The target was the small ribosomal subunit protein uS9 from Helicobacter pylori. Its binding site combined strands bearing lysines and hydrophobic residues, glycine-rich loops and a helical tyrosine.

Target sequence: MRKIYATGKRKTAIAKVWLTPGKGGLSINEQSLNQWLGGHEAIKMKVMQPLLLTKQEQSVDIKAVVFGGGYSAQAEALRHGISKALNAYDIAFRAILKPKGLLTRDSRVVERKKYGKRKARRSPQFSKR

Starting antibody Fv: VH: QVQLQESGPGLVKPSETLSLTCTVSGFTDDNNIIHWVRQAPGKGLEWLGVIYTGGDTDYNTPFTSRLTISVDTSKNQFSLKLSSVTAADTAVYYCARQKGSTLLHWGQGTLVTVSS VL: EIVLTQSPDFQSVTPKEKVTITCRASQSVYKHLHWYQQKPDQSPKLLIKHATTLQSGIPSRFSGSGSGTDFTLTINSLEAEDAATYYCQQDYNSPWTFGQGTKLEIK

Predicted structure:
Amino acid sequence: MRKIYATGKRKTAIAKVWLTPGKGGLSINEQSLNQWLGGHEAIKMKVMQPLLLTKQEQSVDIKAVVFGGGYSAQAEALRHGISKALNAYDIAFRAILKPKGLLTRDSRVVERKKYGKRKARRSPQFSKR
Amino acid sequence: QVQLQESGPGLVKPSETLSLTCTVSGFTDDNNIIHWVRQAPGKGLEWLGVIYTGGDTDYNTPFTSRLTISVDTSKNQFSLKLSSVTAADTAVYYCARQKGSTLLHWGQGTLVTVSS
Amino acid sequence: EIVLTQSPDFQSVTPKEKVTITCRASQSVYKHLHWYQQKPDQSPKLLIKHATTLQSGIPSRFSGSGSGTDFTLTINSLEAEDAATYYCQQDYNSPWTFGQGTKLEIK
């Protein structure tokens, strides 16, 4: 059976993620998602986002071990690790995940490229082209 | 099942380095996340820090300049070093293994006295 | 840092009575609050995880309740062996912190 391993990180939080084909099982620190959330519903979507975007929430099983930082940082580490596992599982998912910044450690930076504005920060004066 | 045991000198001189070892046994997998917690005589529990799988550490704020937690993977041993000790560092020192979100497995503790 | 304040610090209790210990967090920890028991000269022992879930092997006379900032550990019918110090602990955010402890003694 094919098993994909990936890690995700956010600040000091680390997520170790194992992904296999399945029926939508999700285990975090040997707990269900609801148990792990402990009533902190605001972060649920961060964990689920890569699965929902790729429509794999009922097609794969995920086991994760997450630690470090606080629960918000852990949810972001899980999002990053699950996204990387999905990318390795099926490269077609990259086209969905990469534009959302889910394959980088800090997904908040992805939207900087909205405008083809003055690129003074990246373009040397002499190396136009 | 999983067992933890602390070991090290019971007496340490002021200004020197307290050094302890936690040995983990019971055929654990590669997910040993080890915390150190201490308890001064007659006092409560104080979290010192943690070493995660892979070697990353996180320390309680008062100890960031004096505390080092490390692992020797060839011996499945976790070390605590606390430098520049004073009498205030006299305590029972515990190692504990994280399971899920909690400290489920604890060593029996070892008393370290800081005295001349 | 999240401060956990327990009440009472000390309580002398008659066997078979109901005992209630509270823990108040300085900010919401949701249900990321756990209870430990420490008998004299022993290591702490996990009793309750995630505020309300009884750890395997712990007697059913122990229960936990609460979420957010206010938590309660209840011993429904105290046994002599329950004489111990009880700690709440949060893992919602680093650093992990313990309450100052509640010591129970038997009358």

All structures and binding outcomes here came from computation, and none was measured. Numbering is sequential along each chain. Antibody residues are marked heavy or light, and unmarked residues are the target's.

In the starting baseline, heavy I33 and heavy Y52 rested against F67, while light CDR-L1 and CDR-L3 gathered around H40 and Y71.

## Candidate 1

Heavy G54->D, heavy Q98->M and light D91->Y gave a far better predicted binder, which became the baseline. Neither heavy position had made steady contact. Now heavy D54 formed a salt bridge with K16, and heavy M98 grazed F67. Light Y91 packed against Y71, replacing a hydrogen bond. Charge pairing and aromatic packing both plausibly helped, but the pose shifted and no change was isolated.

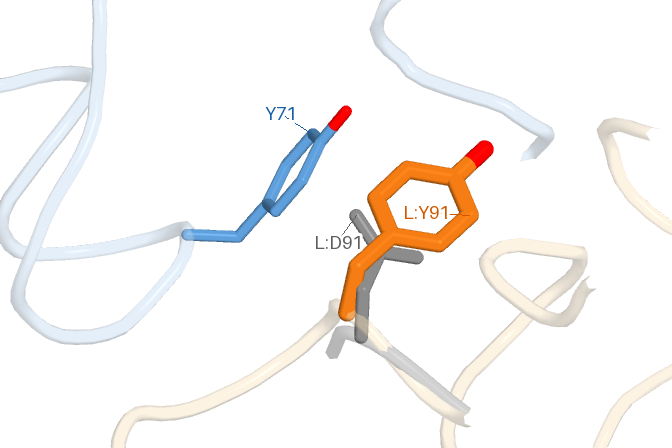
Light D91->Y beside Y71, with the old side chain gray, the new one orange and the target blue. The close-ups each come from a single predicted structure, whose polar contacts are dashed; the discussion ignores those that don't recur across predictions.

## Candidate 2

With heavy I33->W and heavy M98->Y, the modelled interface deteriorated sharply. Heavy I33 had touched V65 and F67, whereas tryptophan met V65 and N29. Heavy Y98 hydrogen-bonded to Q31, but heavy V50 also lost F67 in the shifted pose. The larger rings may have crowded this hydrophobic patch.

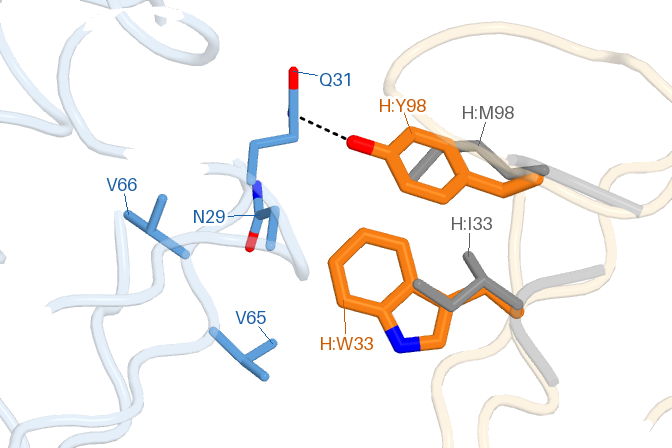
Heavy I33->W and heavy M98->Y near N29, Q31 and V65, with the old binder overlaid on the new pose.

## Candidate 3

Heavy N31->W, heavy D58->N and light H32->W made a much poorer predicted binder. Heavy W31 turned a marginal contact into packing on Y5, K16 and W18. However, heavy N58 lost the hydrogen bond to the G69 backbone, and light W32 lost the one to the L37 backbone. The added aromatic surface apparently could not compensate.

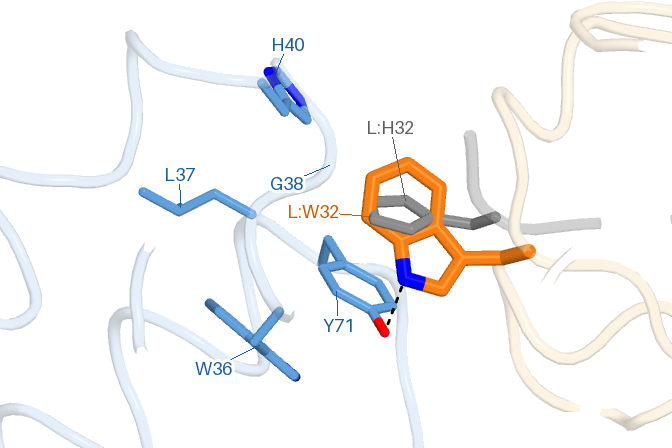
Light H32->W among L37, G38 and Y71.

## Candidate 4

Heavy N31->L alone left predicted binding about the same and was not kept. Like the asparagine, this CDR-H1 leucine only brushed W18, so it probably buried little hydrophobic surface.

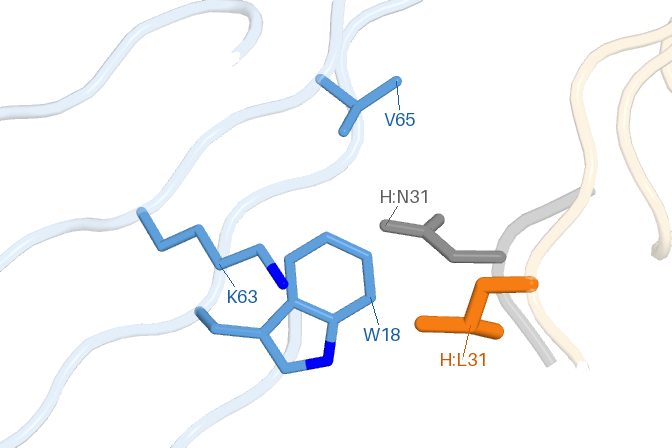
Heavy N31->L near W18, K63 and V65.

## Candidate 5

The variant with heavy Y52->F, light H32->R and light N93->S was predicted to bind far more weakly. Heavy F52 preserved packing on K16 and F67, while light S93 loosened the contact with G70. Light R32 exchanged the L37 backbone hydrogen bond for bonds to the W36 backbone, Y71 and Q74. Accommodating the long arginine may have contributed to the altered pose.

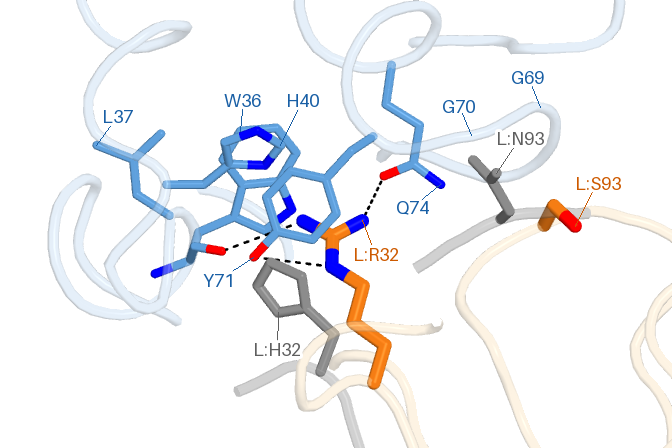
Light H32->R and light N93->S around W36, L37, G70, Y71 and Q74.

## Candidate 6

Heavy D58->N by itself made the modelled interface deteriorate greatly. This CDR-H2 aspartate had hydrogen-bonded to T12 and the G69 backbone. Asparagine bonded to the T12 backbone and lost G69, and the pose moved, costing packing on F67. The two side chains are similar in size, suggesting that this loop needed the carboxylate's charge or its two acceptor oxygens.

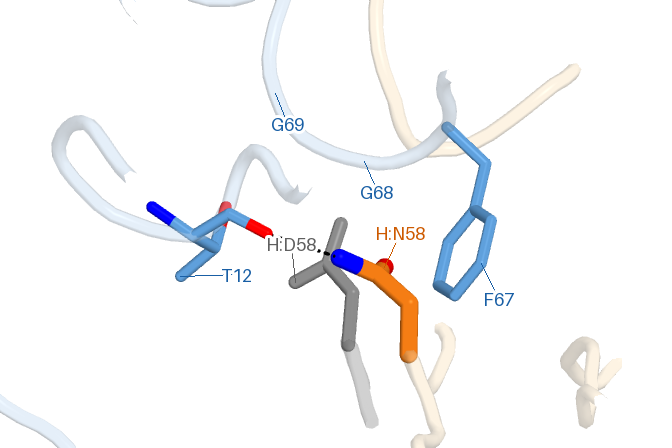
Heavy D58->N beside T12, F67, G68 and G69.

## Candidate 7

Combining heavy N31->F, light H32->R and light N93->D produced a far poorer predicted binder. The baseline residues had grazed W18 and contacted L37, Y71 and G70. The variant could not be placed reliably, so contacts could not explain the result.

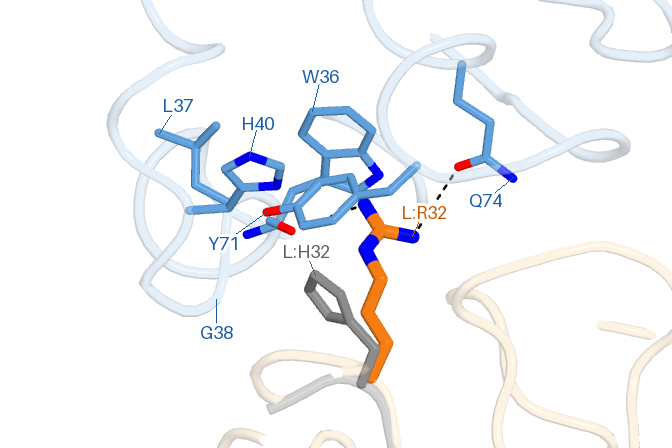
Light H32->R with W36, L37, Y71 and Q74.

## Candidate 8

After heavy T57->L and light Y30->A, the antibody was predicted to bind much more weakly. Heavy position 57 stayed peripheral. Light Y30 had lain against G39 and H40 and hydrogen-bonded to H40, whereas alanine scarcely reached the target. Neighbouring hydrogen bonds to the L37 and G38 backbones also vanished. Losing the ring was a plausible cause, though it was not tested alone.

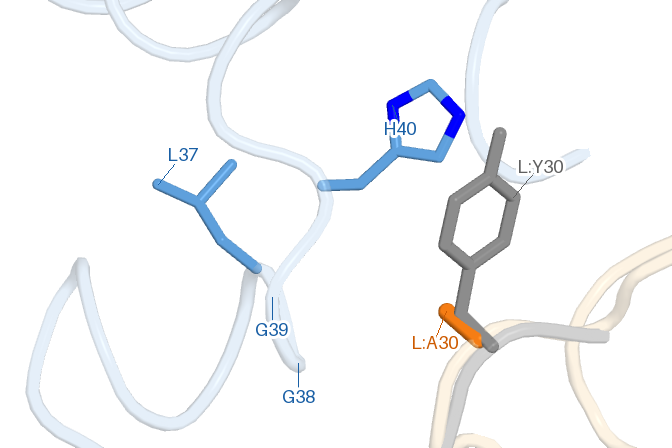
Light Y30->A beside L37, G38, G39 and H40.

## Candidate 9

Heavy Y52->D with heavy K99->S improved the modelled interface, and both entered the baseline. Where tyrosine had simply packed against K16, heavy D52 formed a salt bridge while retaining F67. Heavy S99 gave up the salt bridge to E30, and heavy M98 settled onto F67 as the pose adjusted. Another acid near K16 may have outweighed that loss, but either change could have contributed.

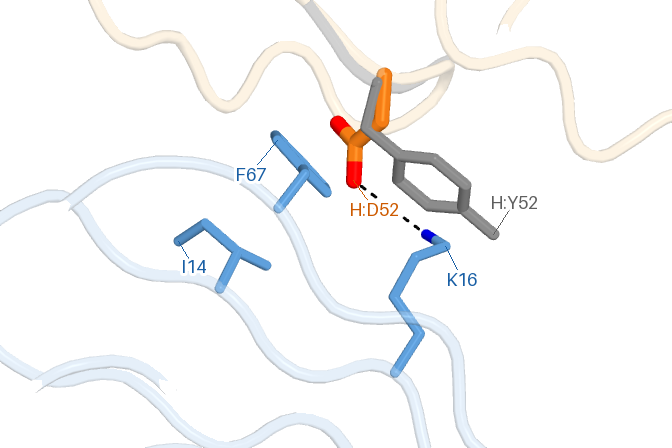
Heavy Y52->D near I14, K16 and F67, with the old binder overlaid on the new pose.

## Candidate 10

Heavy D58->H and light Y30->D yielded a much poorer predicted binder. Heavy H58 still touched T12 and G68 but lacked the hydrogen bonds to T12 and G69, consistent with a need for aspartate there. Light D30 hydrogen-bonded to H40 but no longer covered G39.

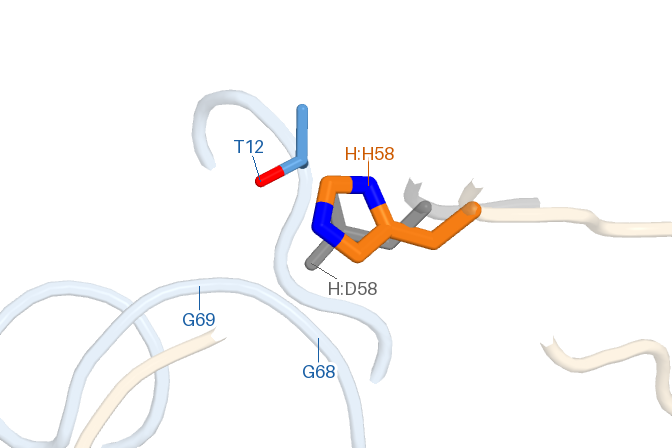
Heavy D58->H beside T12, G68 and G69.

## Candidate 11

With heavy D52->E, light Y92->F and light S94->E, predicted binding was far weaker. The replaced residues had engaged K16 and F67, H40 and Y71, and G69, respectively. Glutamate might fit poorly where serine had hugged the glycine loop, but no dependable pose emerged to show the cause.

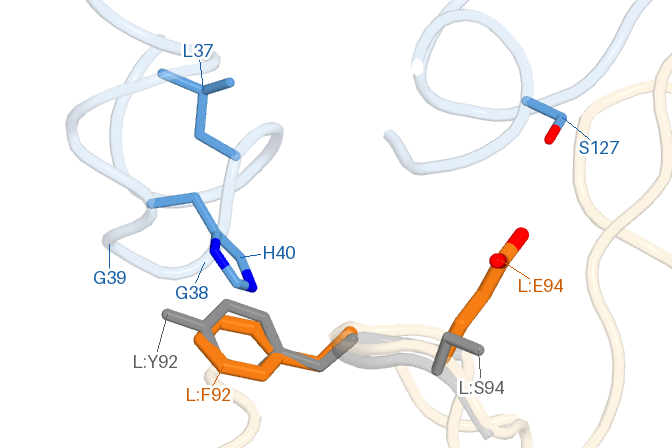
Light Y92->F and light S94->E with G39, H40 and S127, the old binder overlaid on the new pose.

## Candidate 12

Heavy D52->Y and heavy D56->E made a poorer predicted binder. The restored tyrosine packed on K16 without a salt bridge. Heavy E56 kept the aspartate's contacts with K9 and I14, added a bridge to K16 and touched F67, which heavy M98 lost. The placement of the acids therefore seemed to matter, beyond simply pairing with K16.

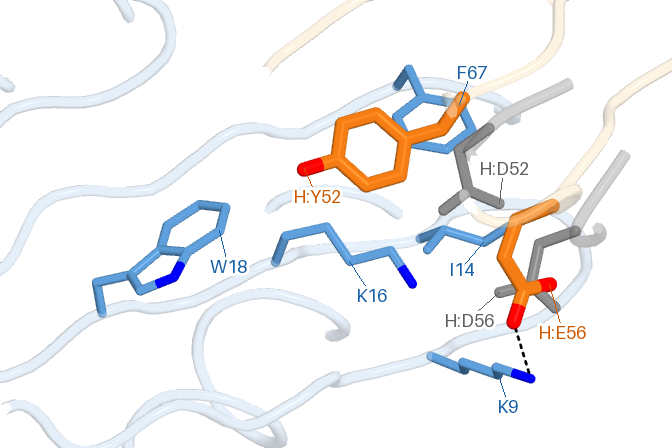
Heavy D52->Y and heavy D56->E among K9, I14, K16 and F67.

## Candidate 13

Heavy N31->L, tried on the current baseline, improved the modelled interface slightly and was kept. Asparagine had rested on W18, while leucine lay against K16 and V65, and heavy D56 gained a salt bridge to K16. This change had been neutral in candidate 4, so the intervening pose shift may have brought nonpolar surface within reach.

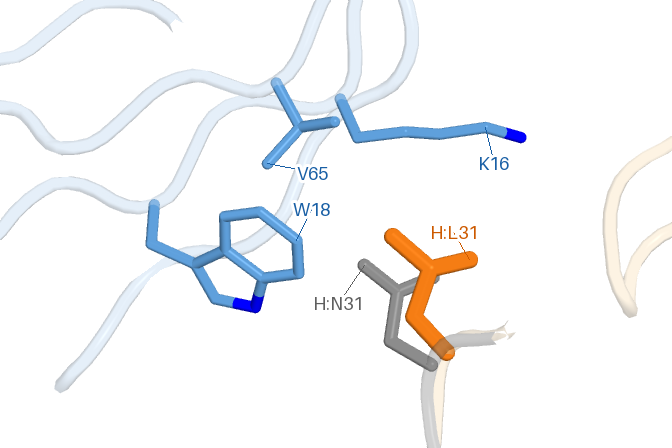
Heavy N31->L near K16, W18 and V65.

## Candidate 14

Light N93->S left the modelled interface about as good as before and was not adopted. Asparagine had packed on G70, while serine only skimmed G69 and G70. That packing appeared dispensable, although new heavy-chain contacts with K128 and R129 may have offset its loss.

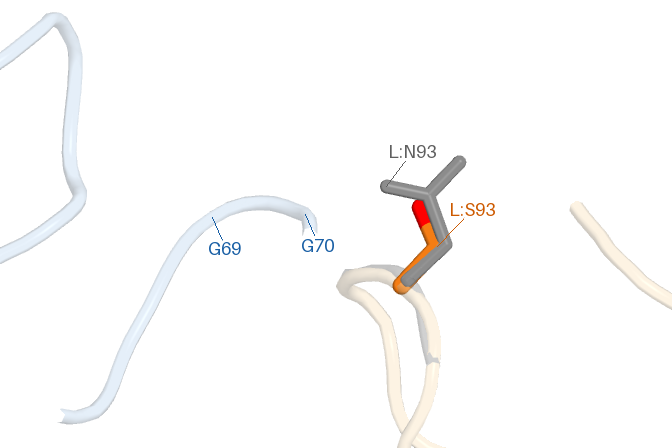
Light N93->S beside G69 and G70.

## What the target favored

Candidate 13 was the best overall and was predicted to bind far more tightly than the start. It carried heavy N31->L, heavy Y52->D, heavy G54->D, heavy Q98->M, heavy K99->S and light D91->Y.

Final sequence: VH: QVQLQESGPGLVKPSETLSLTCTVSGFTDDLNIIHWVRQAPGKGLEWLGVIDTDGDTDYNTPFTSRLTISVDTSKNQFSLKLSSVTAADTAVYYCARMSGSTLLHWGQGTLVTVSS VL: EIVLTQSPDFQSVTPKEKVTITCRASQSVYKHLHWYQQKPDQSPKLLIKHATTLQSGIPSRFSGSGSGTDFTLTINSLEAEDAATYYCQQYYNSPWTFGQGTKLEIK

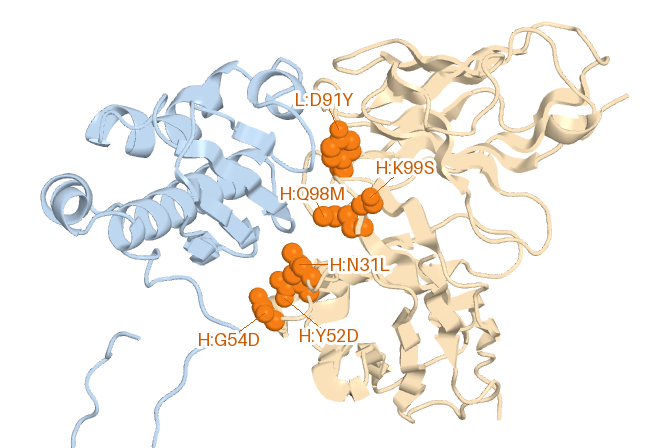
The final complex, with the target pale blue, the binder pale orange and side chains differing from the start as orange spheres.

The predictions favored an acidic CDR-H2, with aspartates at heavy 52, 54 and 56 around K16, the last also reaching K9. Heavy D58, bonded to T12 and the G69 backbone, had the clearest individual support. Medium-sized hydrophobic side chains at heavy 31, 33, 50 and 98 suited V65 and F67. Tyrosines at light 30, 91 and 92 covered G39, H40 and Y71, while light H32 held the L37 backbone.

The predictions disfavored replacing heavy D58, even with asparagine. Less certainly, because the changes came in groups, they also argued against large rings at heavy 33 and 98, bulkier residues at light 32, and removing the ring at light 30.